A phenylalanine stood out from the target's helix, with greasy side chains toward one end of the site and a run of glutamines and glutamates toward the other. The target was chloroplast 50S ribosomal protein L9, from Pentapetalae, and its partner was an 80-residue minibinder with three helices.

The target sequence was: MHSSFRHMLSMFTFLQVKEEAQQLALIFETVGAFKVKRKGGKGKQIFGSVTAQDLVDIIKAQLQREVDKRVVDLPEIRETGEYIAELKLHPEVTARVKLNVSAN

The binder began as: MSAREILRELIRKVDELIAILRSRPRDNSRLLRLLYRYKRLVEAMLEAVERGDPPEHYEKYTEQMREIRRELIRASEEEE

Predicted structure:
Amino acid sequence: MHSSFRHMLSMFTFLQVKEEAQQLALIFETVGAFKVKRKGGKGKQIFGSVTAQDLVDIIKAQLQREVDKRVVDLPEIRETGEYIAELKLHPEVTARVKLNVSAN
Amino acid sequence: MSAREILRELIRKVDELIAILRSRPRDNSRLLRLLYRYKRLVEAMLEAVERGDPPEHYEKYTEQMREIRRELIRASEEEE
Repeated sequence: MHSSFRHMLSMFTFLQVKEEAQQLALIFETVGAFKVKRKGGKGKQIFGSVTAQDLVDIIKAQLQREVDKRVVDLPEIRETGEYIAELKLHPEVTARVKLNVSAN
Repeated sequence: MSAREILRELIRKVDELIAILRSRPRDNSRLLRLLYRYKRLVEAMLEAVERGDPPEHYEKYTEQMREIRRELIRASEEEE
């Protein structure tokens, strides 16, 4: 397959976008667990929940990175515990982000 | 693909672009300087990844690579 310089530059640009997503995924996966505290209820229950927007806010605060909440796949969190959120940073790159929810 | 595999593929693509430019019968000095600067950054980043450096150590390379990519696109468009 032969391409002009500009077509090759286009392919190169696409590959760099994927590389950037992969490096971001490594950052999220290497940082360790993000900690979230909520008021405790009965047993392990918490008041309120932890949402995709909460995770986006935490990432922005701790890592100065903007993440669209629409790429976040987060289970419903109504109890303390450890959870994994999935961030689809690129069609071929998904980061697994650890989250520790504890009662305050 | 792993970060190493992506970075190696980036180096291969840069070398392909350099080869195309070297085959053209015109002055490609600006584009070649940009590509060689980019290649040095990717090589440094690959070395950092292979060394096991924390991801924070190579974020600076990504920003510089992004800047060079924008300049490459701009320079290429000006050739028209």

Every structure and every effect on binding here came from prediction, with nothing measured in a laboratory. That phenylalanine, target F12, lay against binder L10, V14, L17 and Y38. Each variant added mutations to the best binder so far, which I'll call the template.

We began with V14A and S76H, and predicted binding weakened. V14 had rested on target F12, while S76 only grazed target F5, R6 and L9. The variant could not be placed reliably, so lost cover over F12 was only a possible explanation.

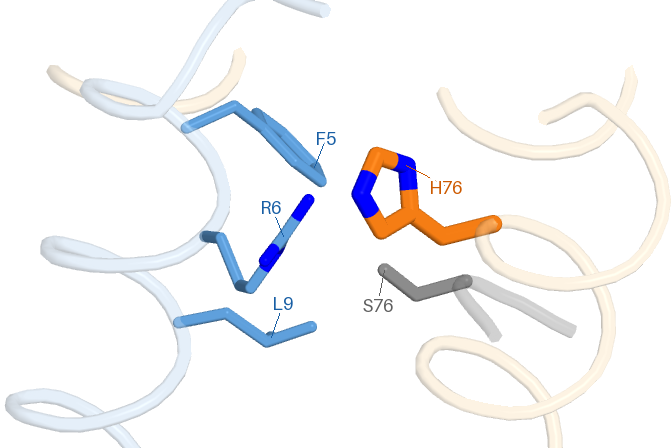
Here is S76H beside target F5, R6 and L9, with the old side chain gray, the new one orange and target residues blue. Throughout, dashed lines are the polar contacts of just the one model drawn; the discussion ignores those that don't recur across predictions.

Applied to the starting binder, A3I and L17M were predicted to be highly beneficial, and this became the template. The small alanine had hardly reached the target, whereas isoleucine lay against target Q22 and L26. Flexible methionine kept leucine's partners, target F5, M8, L9 and F12, perhaps fitting them more closely. Either mutation could have driven the gain.

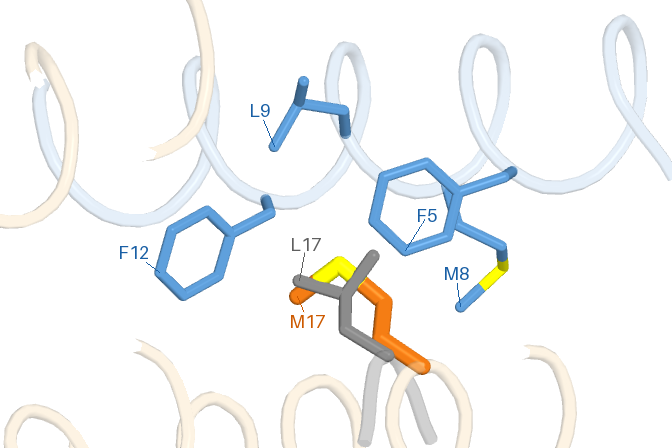
L17M is shown among target F5, M8, L9 and F12.

M17S with I20L made modelled binding weaker. Serine kept only target F5, giving up M8, L9 and F12. Binder L20 added target S4 and M8, apparently too little to offset a small polar residue facing an oily patch.

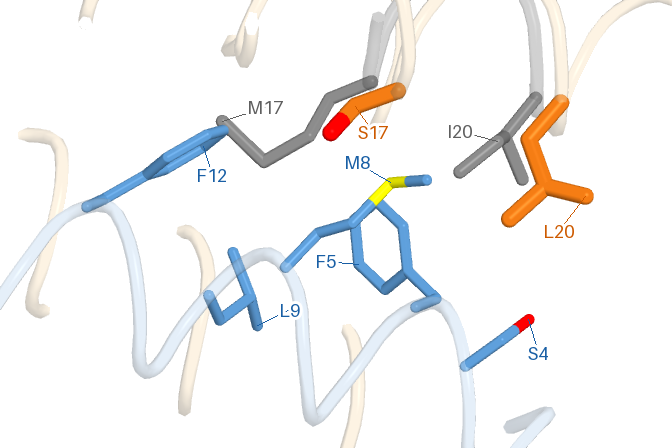
M17S and I20L appear with target S4, F5, M8, L9 and F12.

In the model, M17W and R24M left the binder far worse at binding. M17 had filled the hydrophobic patch, and loop residue R24 had touched target M1. No dependable arrangement emerged, though tryptophan may simply have been too bulky.

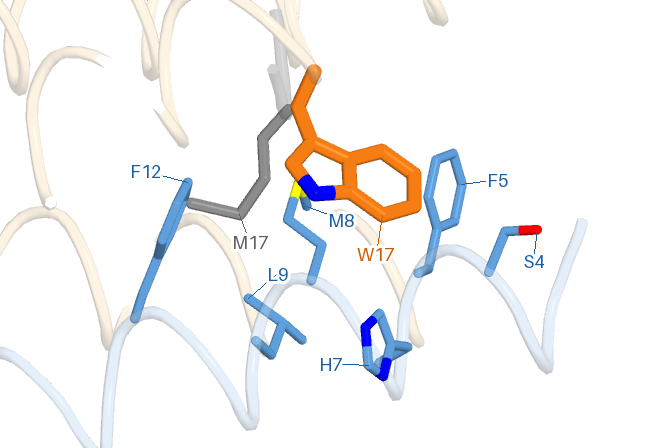
M17W is drawn with target S4, F5, H7, M8, L9 and F12.

The I6D and Y38H variant showed sharply reduced predicted binding. I6 had nestled among target L15, K18, E19 and Q22. Aspartate hydrogen-bonded to Q22 but lost the first two, and probably clashed in charge with E19. Histidine kept tyrosine's contact with target F12 and its hydrogen bond to Q16, so suspicion fell mainly on aspartate.

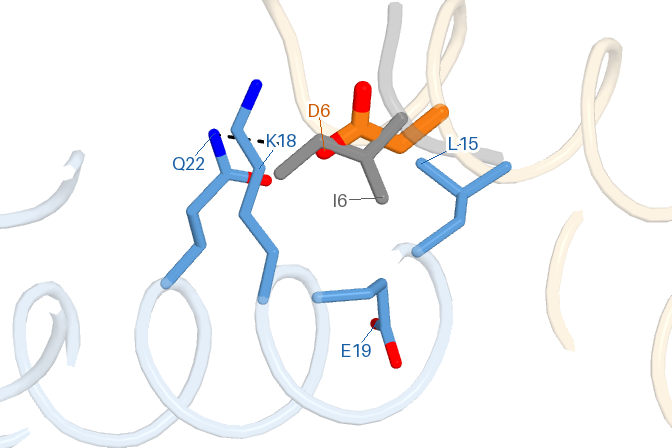
I6D sits by target L15, K18, E19 and Q22.

For L10T with R66Q, expected affinity declined steeply from the template. L10 had covered target F12, L15 and E19, and R66 had formed a salt bridge with target E20. Losing either could have mattered, but the variant's placement was too uncertain to tell.

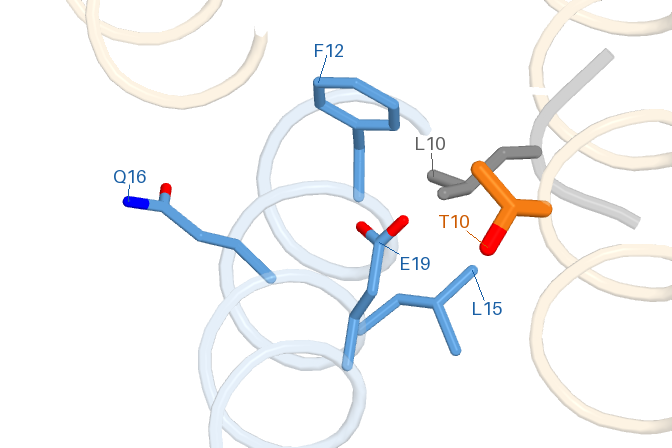
L10T is shown with target F12, L15, Q16 and E19.

With E16V and E59Q, computed binding weakened. Valine still touched target M8, but glutamine traded a salt bridge to target R65 for a hydrogen bond. Binder R69 also lost its bridge to target E20, so poorer charge pairing was a plausible cause.

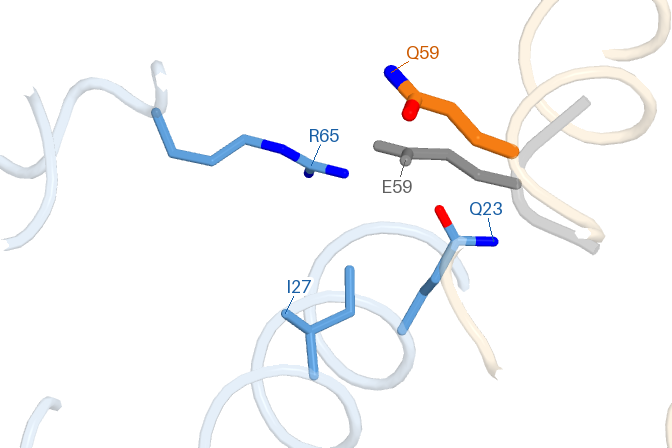
E59Q appears beside target Q23, I27 and R65.

Y38N and Y58L were predicted to benefit binding, and both entered the template. Asparagine stayed on target F12 while letting go of Q16, and leucine retained target Q23. Elsewhere, binder L7, K13 and L72 gained contacts, suggesting that smaller side chains let the helices settle differently.

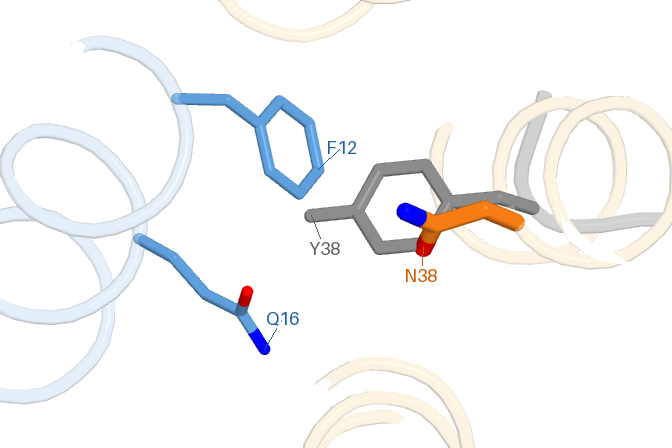
Y38N is drawn with target F12 and Q16.

N28S with E80Q made modelled binding about the same, so the template stayed. Neither residue at binder position 28 held a steady contact. Q80 still lay against target R6 without the salt bridge, which therefore seemed dispensable.

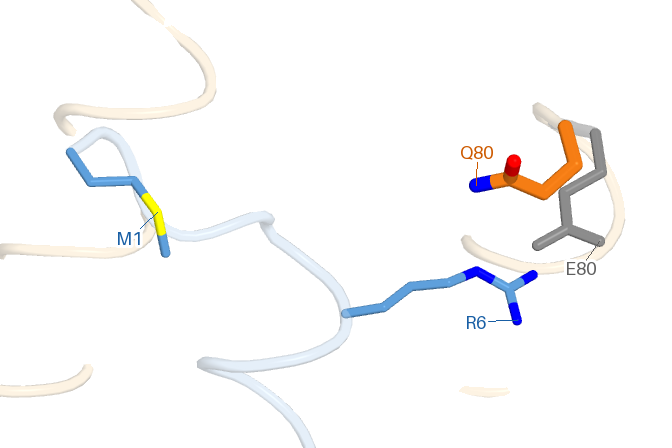
E80Q is shown near target M1 and R6.

In the model, I20V and S76H left the binder no better or worse, and neither was kept. Position 20 shifted from target S4 and F5 to M8, while histidine made fuller contact with F5 than serine had. Gains and losses may have cancelled.

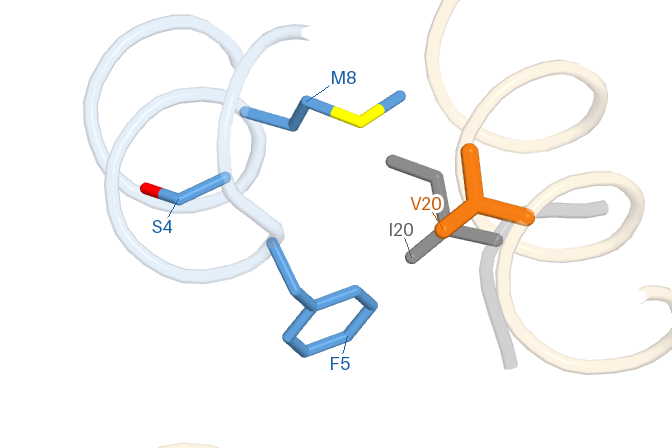
I20V appears with target S4, F5 and M8.

The K13M and T62N variant showed improved predicted binding and became the template. Methionine met the same target residues as lysine, M8, M11 and F12, plausibly suiting them better without a charge. Asparagine preserved threonine's contact with target E20 and hydrogen bond to Q23, while binder N38 gained a hydrogen bond to target Q16. The two mutations' contributions could not be separated.

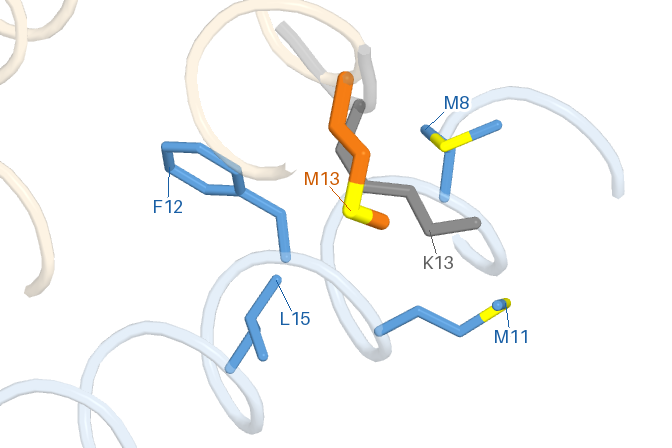
K13M is drawn among target M8, M11, F12 and L15.

For E9F with L21E, expected affinity declined. Position 9 still touched target L15, and position 21 still touched target F5. The likelier cost was putting a carboxylate against that aromatic ring, where leucine had offered a nonpolar surface.

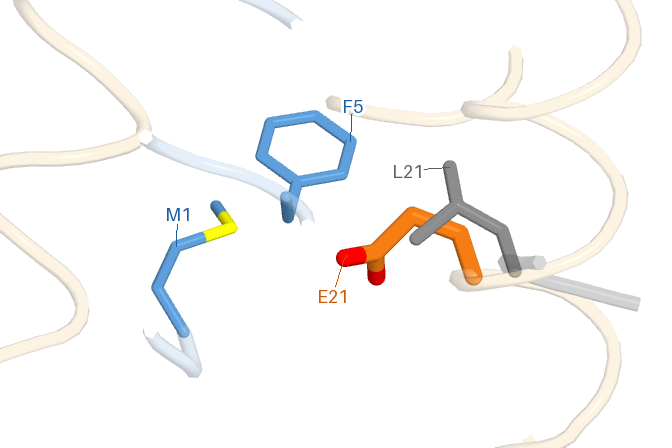
L21E is shown beside target M1 and F5.

With R24G and L72K, computed binding weakened greatly. R24 had only brushed the target, while L72 had leaned on target L9. The complex was too uncertain to interpret, although a charge beside that leucine or a floppier loop could have hurt.

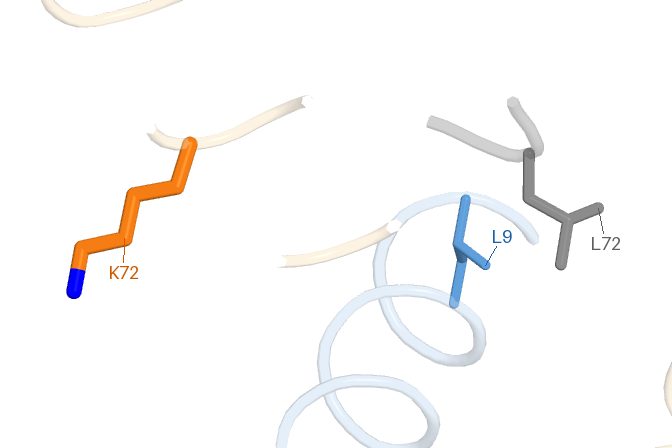
L72K appears near target L9, with the variant laid onto the template's pose.

M45K and L58Y were predicted to be detrimental. Where methionine had scarcely reached, lysine formed a salt bridge with target E19 and a hydrogen bond to Q23, which tyrosine also touched. Those additions did not explain the decline, but binder I3 and L10 lost target E19, and binder L31 lost target F5.

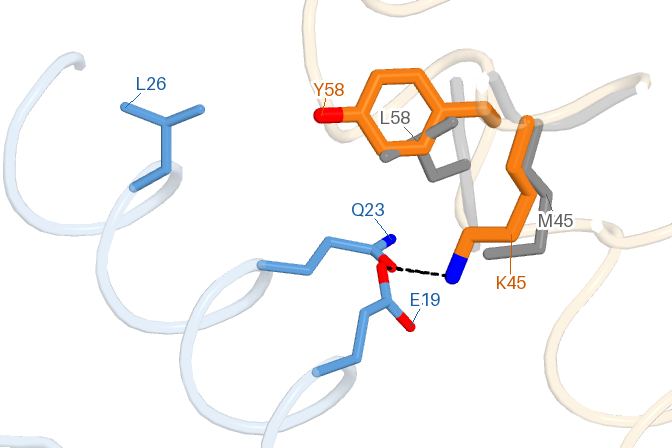
M45K and L58Y are drawn with target E19, Q23 and L26.

E56Y with I73D made modelled binding much weaker. E56 had touched target I27, whereas I73 had no lasting target contact. Aspartate may have disturbed the binder's own fold, but there was no trustworthy complex to inspect.

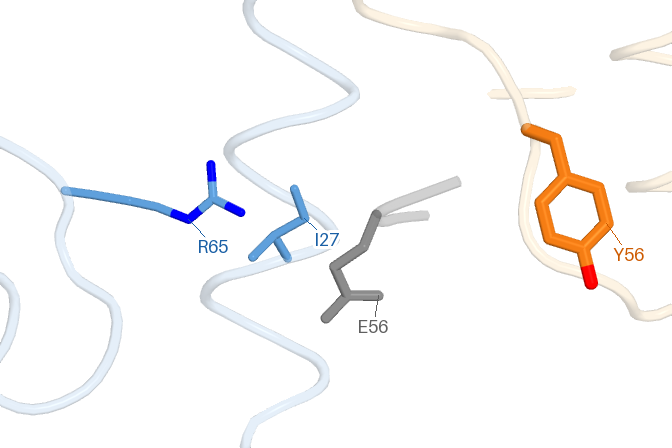
E56Y appears near target I27 and R65, with the variant laid onto the template's pose.

In the model, I6M and E80Q left binding essentially unchanged, and the template stood. Methionine reached the same target residues as isoleucine, L15, K18, E19 and Q22, apparently serving as an equivalent nonpolar surface. Glutamine replaced the salt bridge to target R6 with a hydrogen bond.

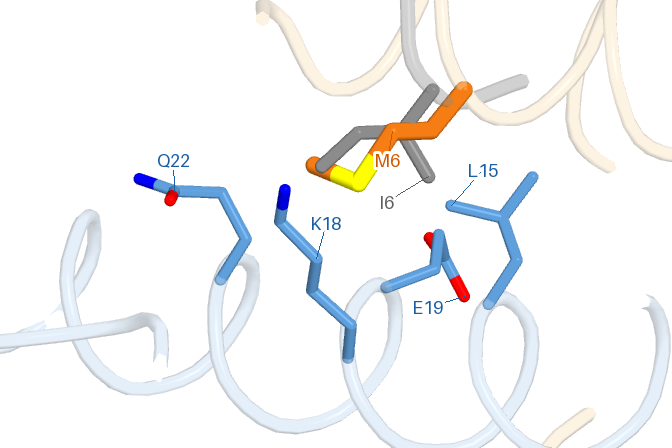
I6M is shown among target L15, K18, E19 and Q22.

The M17L and L58Y variant showed reduced predicted binding. Both restored starting residues and kept the same partners, the target's hydrophobic patch and Q23, so the contacts offered little explanation. Because L58Y had also appeared in an earlier weaker variant, M17L could not take the blame alone.

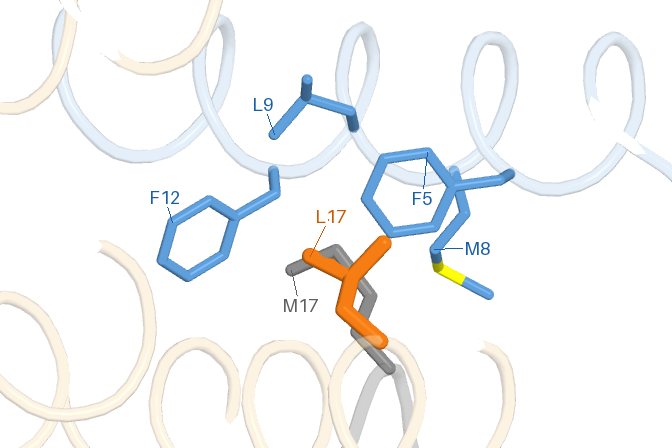
M17L is drawn with target F5, M8, L9 and F12.

The best design therefore carried A3I, K13M, L17M, Y38N, Y58L and T62N. It was predicted to bind far better than the start, with a confidently modelled interface.

Its sequence was: MSIREILRELIRMVDEMIAILRSRPRDNSRLLRLLYRNKRLVEAMLEAVERGDPPEHLEKYNEQMREIRRELIRASEEEE

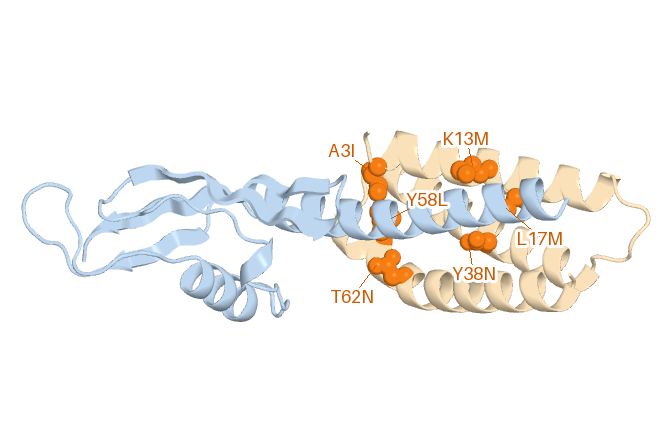
The whole final complex shows the target in pale blue and the binder in pale orange, with side chains that differ from the start as orange spheres.

So what did this target want? The predictions favored nonpolar cover over target F5, M8, L9 and F12, supplied by binder L10, M13, V14, M17 and L21, with L72 alongside. Farther along, they favored isoleucine at binder position 3, isoleucine or methionine at 6, and the smaller pair N38 and L58 over two tyrosines. On the polar stretch, the favored designs paired binder E59 with target R65, binder R66 with target E20, and binder N62 with target Q23, while the charge at position 80 seemed optional.

Because mutations came in pairs, these preferences remained inferences. With that caution, the predictions argued against charges at binder positions 6, 21, 45, 72 and 73, against shrinking 10 or 14, and against either a tiny polar residue or a bulky ring at 17.